# Varying an antibody Fv against an Hpt domain-containing protein

A phenylalanine in a loop stood out from an otherwise largely helical site on the target, an Hpt domain-containing protein from Pseudovibrio. The sequence used may represent one domain of that protein. Nothing was measured: every structure and outcome described here was computed.

Target sequence: MVELHGNTRAICRDHFSSVTFDDPELQEEILELFNQQVEDFDSTLSDVVTSEVLRGVLHRFKGSARGVGAFALGDALEAGEAQAAVGAVPAMEPIRNQIGLVKLDLQQLKAASTFLAKIAPL

Starting antibody Fv: VH: QVQLVQSGAEVKKPGASVKVSCKASGYRLRLNIINWVRQAPGQGLEWMGWILMRNGRTDYAQKVQGRVTMTADTSTSTAYMDLRSLRSDDTAVYYCARADYFESPRELDVWGQGTTVTVSS VL: DIVMTQTPLSLSVTPGQPASISCKSSQSVEDYFGDDKLYWYLQKPGQPPQLLIYEASFRDSGVPDRFSGSGSGTDFTLKISRVEAEDVGIYYCMQALQTPYTFGQGTKVEIK

Structure prediction before any mutation:
Amino acid sequence: MVELHGNTRAICRDHFSSVTFDDPELQEEILELFNQQVEDFDSTLSDVVTSEVLRGVLHRFKGSARGVGAFALGDALEAGEAQAAVGAVPAMEPIRNQIGLVKLDLQQLKAASTFLAKIAPL
Amino acid sequence: QVQLVQSGAEVKKPGASVKVSCKASGYRLRLNIINWVRQAPGQGLEWMGWILMRNGRTDYAQKVQGRVTMTADTSTSTAYMDLRSLRSDDTAVYYCARADYFESPRELDVWGQGTTVTVSS
Amino acid sequence: DIVMTQTPLSLSVTPGQPASISCKSSQSVEDYFGDDKLYWYLQKPGQPPQLLIYEASFRDSGVPDRFSGSGSGTDFTLKISRVEAEDVGIYYCMQALQTPYTFGQGTKVEIK
Repeated sequence: MVELHGNTRAICRDHFSSVTFDDPELQEEILELFNQQVEDFDSTLSDVVTSEVLRGVLHRFKGSARGVGAFALGDALEAGEAQAAVGAVPAMEPIRNQIGLVKLDLQQLKAASTFLAKIAPL
Repeated sequence: QVQLVQSGAEVKKPGASVKVSCKASGYRLRLNIINWVRQAPGQGLEWMGWILMRNGRTDYAQKVQGRVTMTADTSTSTAYMDLRSLRSDDTAVYYCARADYFESPRELDVWGQGTTVTVSS
Repeated sequence: DIVMTQTPLSLSVTPGQPASISCKSSQSVEDYFGDDKLYWYLQKPGQPPQLLIYEASFRDSGVPDRFSGSGSGTDFTLKISRVEAEDVGIYYCMQALQTPYTFGQGTKVEIK
């Protein structure tokens, strides 16, 4: 709640730094995995045949989103999960809106990581 | 997909040390958290600690704090658990079990076959 | 440490009949976001444990739908709608909200 006033980014940087121990290689791997989930969301849904499978897909993506600090996406996924749990069709617009914001923020995070790697030869 | 294979059974005397290995094979192994869980004969499961394979960070159960060291060799995807100053009540089957650091909803979803450690005079 | 208490500790079931196992924690295992960090494992004779249910109610991949988990906070239940011969073994609940991770005492399920 308070972080919404001082943080307009889709991914909370403080949380991401904390859970990755400021380890650049771990950060790069986690961002790559999360970006793949974000890019694949619609194709993942196209294989869903039941409310139970849908609930599971939304639940796992929610966990990943919250794990990296994409809390607004996590909240949208939680609402969708709750709808799937009662057999309702989740409203996808809130989820897709947050995915769009996350995609933009991931590009900024990945660009920053690549730039630092090129400047600081190992 | 991910598999965990442990080293063979060990017989030790009180006061000795044992080092059990847990080799992971499969996919994206550097993101594994390897937990160590032991089971004394006829008893339940006891968590001993974990190690994050990527960076070697650990957390140990207080009961074994000071006697255990968990390490990781990322080049061979192998975790190690070294238990020192062995007592007869350390006799147990020692399991490694993994969680994926990123896909956290599942815990201990893959287990090794177990390593029997017998501590007797 | 969070104490996990299972009941019953032993259960003898006629094949095809239901079984129910209770797991109670000494404090809530619900995380900040409201997810219960509660897991169910089956240890078949001579085997390592295997994951059945994660986060109270989600079946792991490949687990038959006769297994279901329910509950929240401190009270959890594993149900087997129709017990089969392959379901024999010891069932454990575990919390992973905080370290040390702790298991229930186990519930041994046998076929009559």

Numbering runs sequentially along each chain and follows no antibody scheme. Binder residues are marked heavy or light. Each mutant was made from, and compared with, the working design, meaning the best variant up to that point.

## Heavy R54Y and light D35E

Heavy R54 in CDR-H2 formed salt bridges with target E25 and E29, hydrogen-bonded to the E25 backbone and lay against E25 and L26. Light D35 in CDR-L1 paired with target K62. With tyrosine and glutamate in their respective places, predicted binding rose above that of the start, and both changes were kept.

The tyrosine rested on target D23 and L26 and hydrogen-bonded to D23. The longer glutamate reached target R66 as well as K62, although it also approached the like charges of E78 and E81. Either change could have supplied the gain.

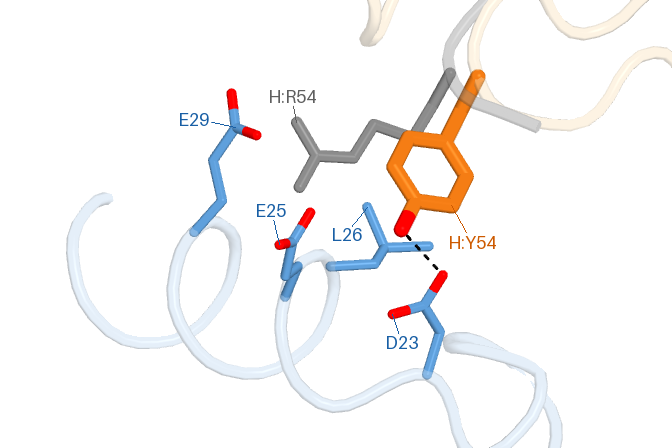
Heavy R54Y is shown with the old side chain in gray, the new one in orange, and target D23, E25, L26 and E29 in blue. These views use one predicted model apiece and draw its polar contacts as dashes; the text goes by what most predictions agree on, which may be fewer bonds.

## Heavy R28Y and heavy L31H

In CDR-H1, heavy R28 leaned on target L33, and heavy L31 on target E29. With tyrosine at 28 and histidine at 31, the binder was expected to bind less tightly, so neither was retained.

The tyrosine found no lasting partner, the histidine only grazed target L26, E29 and L33, and heavy F102 lost contact with target F34. Poorer packing was the likely cause, though the two effects could not be separated.

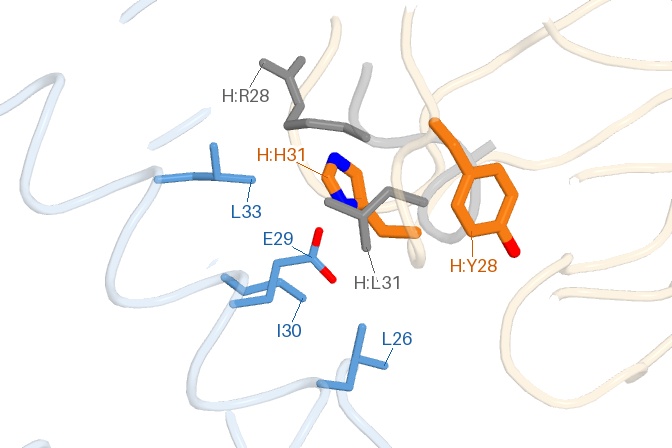
Heavy L31H and R28Y are shown with target L26, E29, I30 and L33.

## Heavy F102Y

Heavy F102 in CDR-H3 sat among target I30, L33, F34, S64 and V68. As a result of its change to tyrosine, predicted affinity was gained, and this mutant became the working design.

The ring kept all those neighbors except V68 and added a hydrogen bond to target Q37. Tyrosine probably suited this mostly nonpolar patch because it preserved aromatic packing while offering a hydroxyl to a polar neighbor.

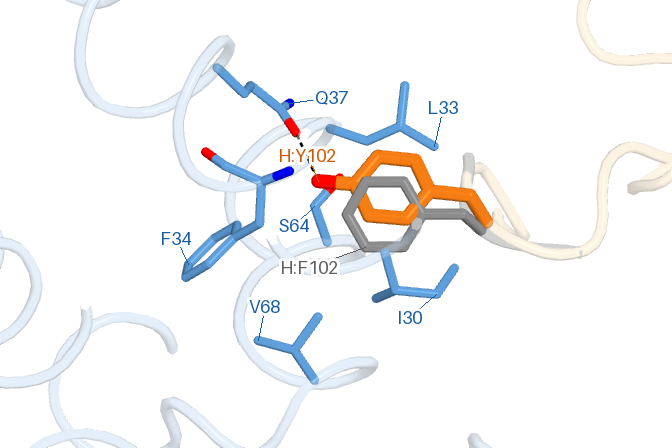
Heavy F102Y is shown among target I30, L33, F34, Q37, S64 and V68.

## Heavy L29V

Heavy L29 in CDR-H1 had no persistent contact with the target. Once valine was introduced, the modelled interaction remained about as strong, and leucine was kept.

Valine made no stable contact either. Exchanging one nonpolar side chain for another apparently mattered little where neither engaged the target.

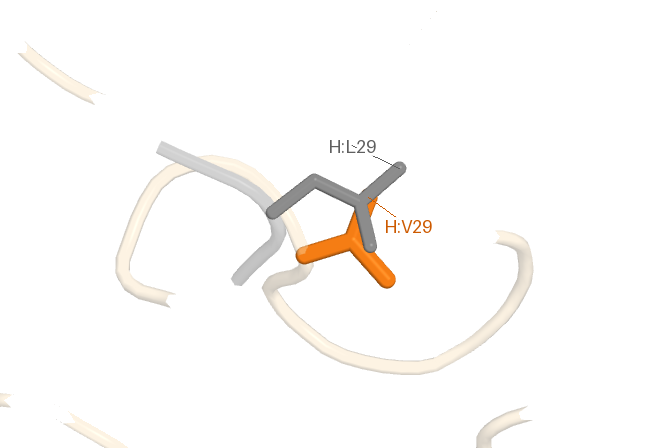
Heavy L29V is shown with no target residue near enough to be drawn.

## Heavy Y101N

Heavy Y101 in CDR-H3 hydrogen-bonded to the backbone of target V19 and packed against target F21, the loop phenylalanine. Asparagine here sent predicted binding far below that of the working design, and tyrosine stayed.

The asparagine made no sustained contact, and new packing between heavy Y102 and target Q37 did not compensate. Although asparagine can form hydrogen bonds, it was probably too short to reach the backbone, and it had no ring to lay against F21.

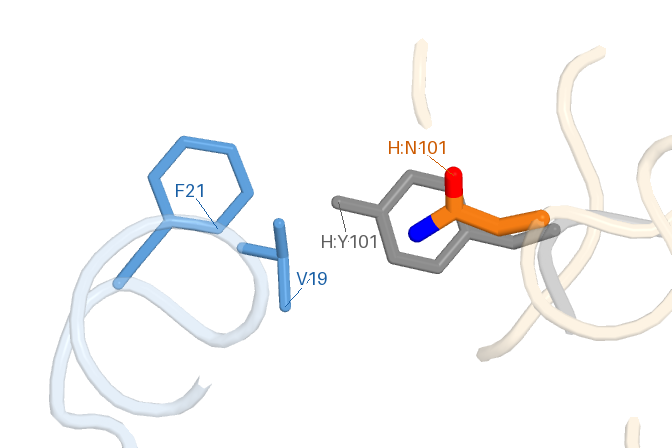
Heavy Y101N is shown beside target V19 and F21.

## Heavy R30T and heavy Y101V

Heavy R30 in CDR-H1 formed salt bridges with target E25 and E29, while heavy Y101 held target V19 and F21. With threonine at 30 and valine at 101, the binder was expected to bind less tightly, and the pair was set aside.

Threonine merely brushed target E29, and valine had no steady partner. The loss was consistent with a need for tyrosine at heavy 101, but this mutant did not isolate either change.

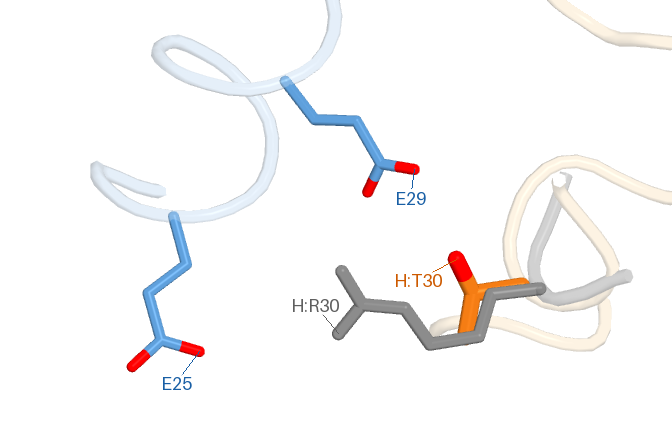
Heavy R30T is shown beside target E25 and E29.

## Heavy R28F and heavy Y54V

Heavy R28 touched target L33. Heavy Y54 lay against target D23 and L26, with hydrogen bonds to D23 and the L26 backbone. When they became phenylalanine and valine, respectively, predicted affinity was lost, and the working design stood.

Phenylalanine did not settle on the target, and valine kept only the packing against L26. Heavy L31 gained contact with target L26, but heavy Y101 lost target F21. The missing hydrogen bonds and lost packing may both have contributed.

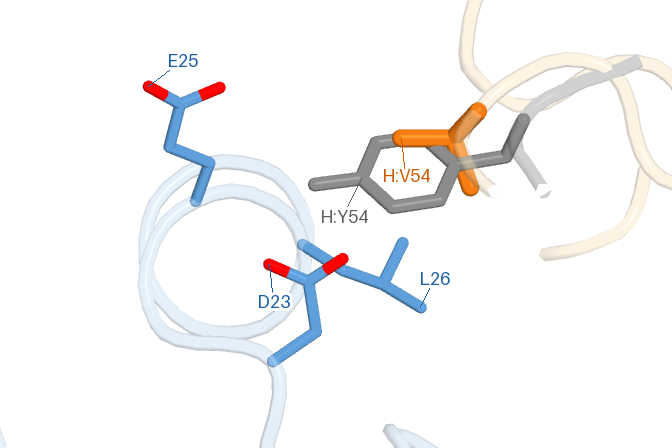
Heavy Y54V is shown with target D23, E25 and L26.

## Heavy R57I

Heavy R57 in CDR-H2 rested against target F21. Once isoleucine replaced it, the computed interaction persisted at about the same strength, and the change was not carried forward.

Isoleucine made the same contact. This suggested that arginine served here as a packing surface and that its charge was dispensable.

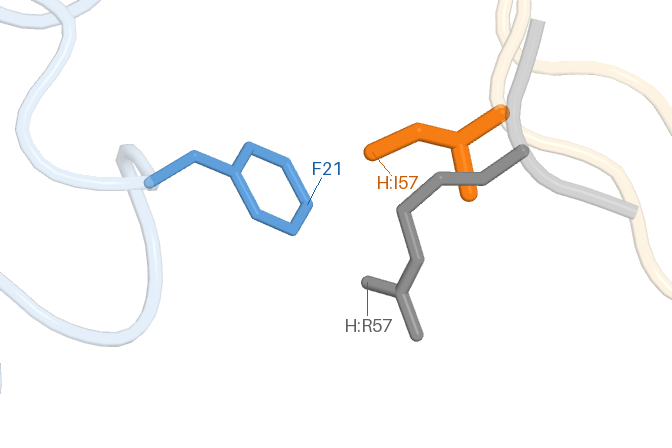
Heavy R57I is shown next to target F21.

## Heavy L31N and light F33Q

Heavy L31 packed against target E29 and I30, and light F33 in CDR-L1 against target R66 and F71. Asparagine and glutamine in their respective places brought predicted binding sharply down, and both were discarded.

The asparagine only skimmed target L26, E29, I30 and L33, and the glutamine scarcely met R66. Heavy R28 and R57 lost their packing, while heavy Y54 lost its hydrogen bond to target D23 and gained contact with F21. Replacing two hydrophobic side chains with amides seemed to unsettle the wider interface, with the share of each unknown.

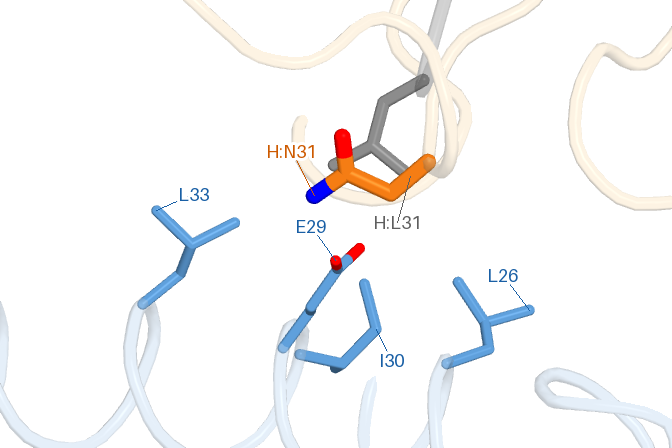
Heavy L31N is shown with target L26, E29, I30 and L33.

## Light F58V

Light F58 in CDR-L2 lay across target R55, G56 and H59. With valine there, the binder was expected to bind less tightly, so phenylalanine remained.

Valine reached only H59, and added contacts from light E55 and S57 did not make up the difference. Glycine leaves an open spot on a helix surface, which a broad ring probably covered better than a short, branched side chain.

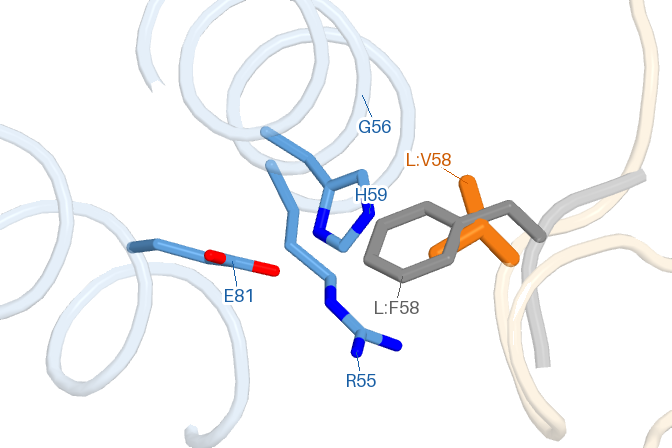
Light F58V is shown with target R55, G56, H59 and E81.

## Heavy E103I

Heavy E103 in CDR-H3 formed a salt bridge with target R60. The change to isoleucine produced a gain in predicted affinity and entered the working design.

Isoleucine packed against R60, while heavy E107 took over the salt bridge. The binder thus appeared to add nonpolar contact without leaving the target's charge unpaired. A salt bridge can be expendable when another acidic residue is within reach.

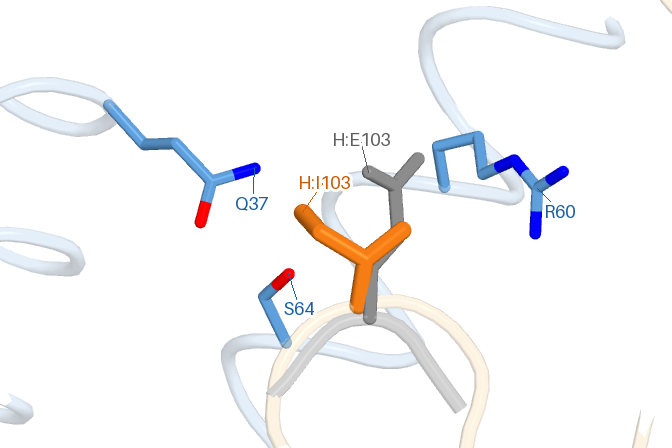
Heavy E103I is shown with target Q37, R60 and S64.

## Light E55L

Light E55 in CDR-L2 hydrogen-bonded to target H59. Once leucine was introduced, the modelled interaction weakened greatly, and glutamate was retained.

Leucine touched H59 but could not hydrogen-bond to it. Light E35 also lost its salt bridge to target R66, along with its proximity to E78 and E81. Packing was apparently a poor substitute for these polar interactions.

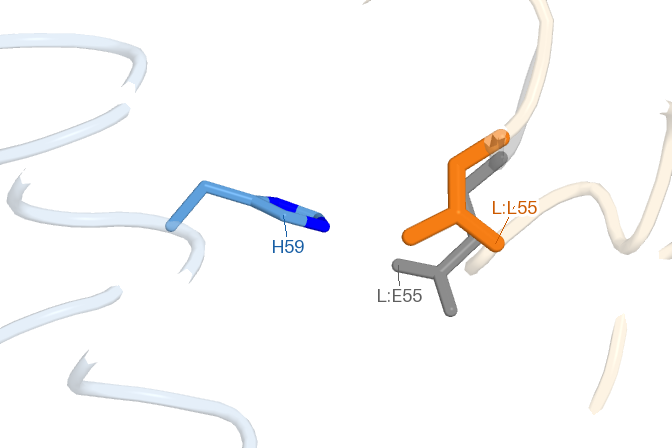
Light E55L is shown beside target H59.

## Light E55Y

The same light E55, hydrogen-bonded to target H59, was changed to tyrosine. Predicted binding fell far below that of the working design, which again kept glutamate.

Despite its hydroxyl, tyrosine only packed against H59. Light E35 gained a hydrogen bond to that histidine but lost its bridge to target R66 and its proximity to E78. Both replacements therefore suggested that a well-placed carboxylate at light 55 satisfied H59 and helped preserve the neighboring charge pairing.

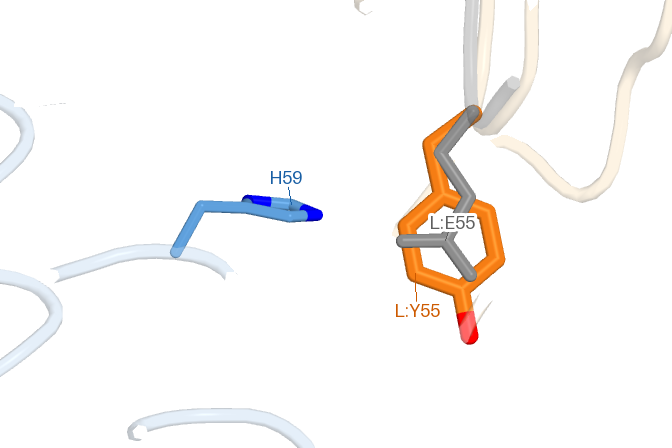
Light E55Y is shown beside target H59.

## Heavy Y102L

Heavy Y102 contacted target I30, L33, F34 and S64, with hydrogen bonds to Q37 and the F34 backbone. With leucine instead, the binder was expected to bind less tightly, and the change was dropped.

Leucine kept the three hydrophobic neighbors but lost S64 and both hydrogen bonds, and heavy I103 came away from target R60. As with phenylalanine, nonpolar contact alone seemed to deliver only part of what tyrosine offered.

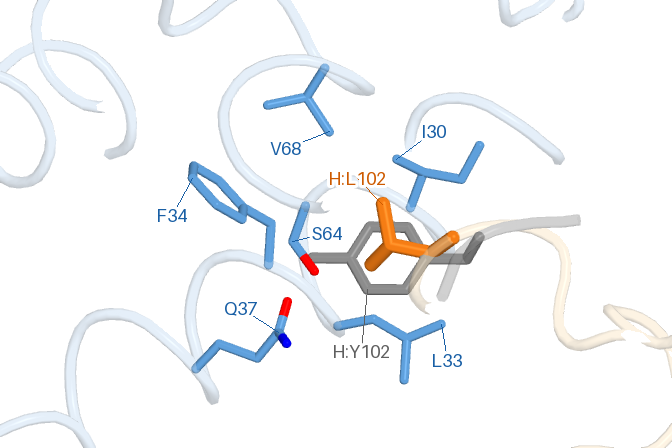
Heavy Y102L is shown among target I30, L33, F34, Q37, S64 and V68.

## Heavy I103V

Heavy I103 lay against target R60. When it was shortened to valine, predicted affinity was neither clearly gained nor lost, and isoleucine stayed.

Valine still reached R60, so the extra carbon of isoleucine appeared unnecessary for this contact.

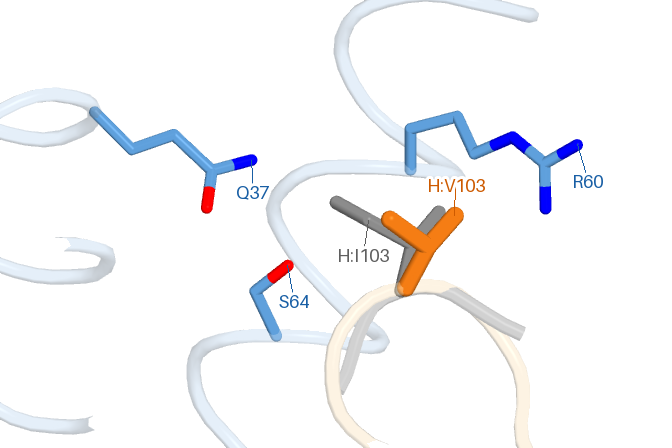
Heavy I103V is shown with target Q37, R60 and S64.

## Heavy R30H

Heavy R30 bridged the charges of target E25 and E29. Once histidine took its place, the computed interaction was essentially unaltered in strength, and arginine was kept.

Histidine packed against E29 and hydrogen-bonded to it. Meanwhile heavy L31 lost target E29 and I30, and heavy Y102 lost target S64. The new contacts may have offered some compensation, but they did not fully explain why these losses cost so little.

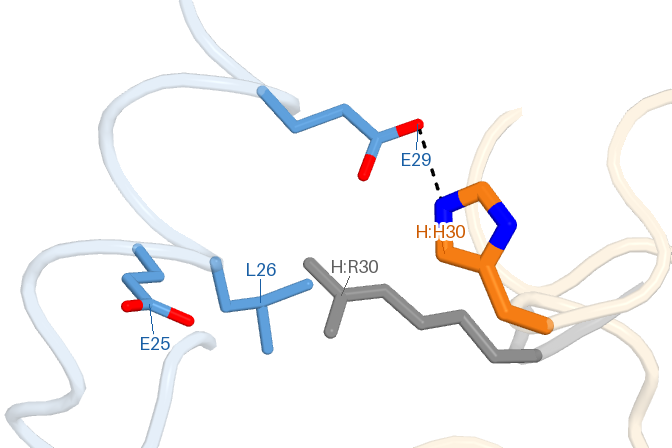
Heavy R30H is shown with target E25, L26 and E29.

## Heavy R54Y, F102Y and E103I with light D35E

The best design overall combined these four changes. Its predicted binding was far better than that of the start, and its interface was modelled with confidence.

Final sequence: VH: QVQLVQSGAEVKKPGASVKVSCKASGYRLRLNIINWVRQAPGQGLEWMGWILMYNGRTDYAQKVQGRVTMTADTSTSTAYMDLRSLRSDDTAVYYCARADYYISPRELDVWGQGTTVTVSS VL: DIVMTQTPLSLSVTPGQPASISCKSSQSVEDYFGEDKLYWYLQKPGQPPQLLIYEASFRDSGVPDRFSGSGSGTDFTLKISRVEAEDVGIYYCMQALQTPYTFGQGTKVEIK

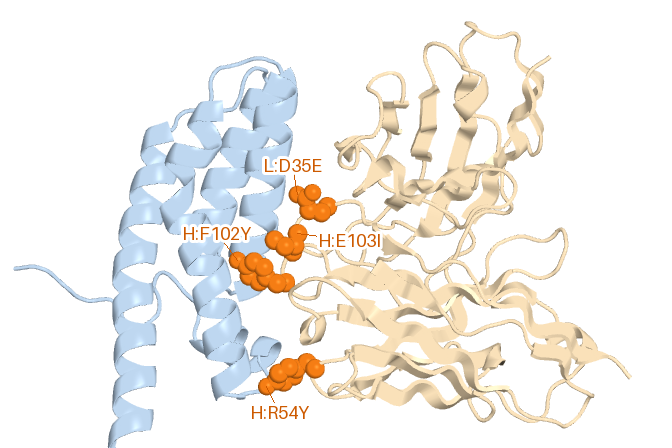
The whole final complex is shown with the target in pale blue, the binder in pale orange, and side chains that differ from the start as orange spheres.

On the heavy chain, the predictions favored two CDR-H3 tyrosines: heavy Y101 to engage target V19 and F21, and heavy Y102 to cover target I30, L33 and F34 while hydrogen-bonding to Q37. Heavy 103 was best served by isoleucine or valine against target R60, with heavy E107 supplying the countercharge. On the light chain, they favored glutamate at 55 to hydrogen-bond with target H59 and phenylalanine at 58 to span target R55, G56 and H59.

Support for heavy R28, L31 and Y54 and for light F33 and E35 came only from paired changes and was less certain. Heavy 29, 30 and 57 tolerated valine, histidine and isoleucine, respectively. The predictions argued against shrinking the contacting aromatic residues, replacing heavy L31 and light F33 together with amides, or trading the hydrogen bond at light 55 for packing alone.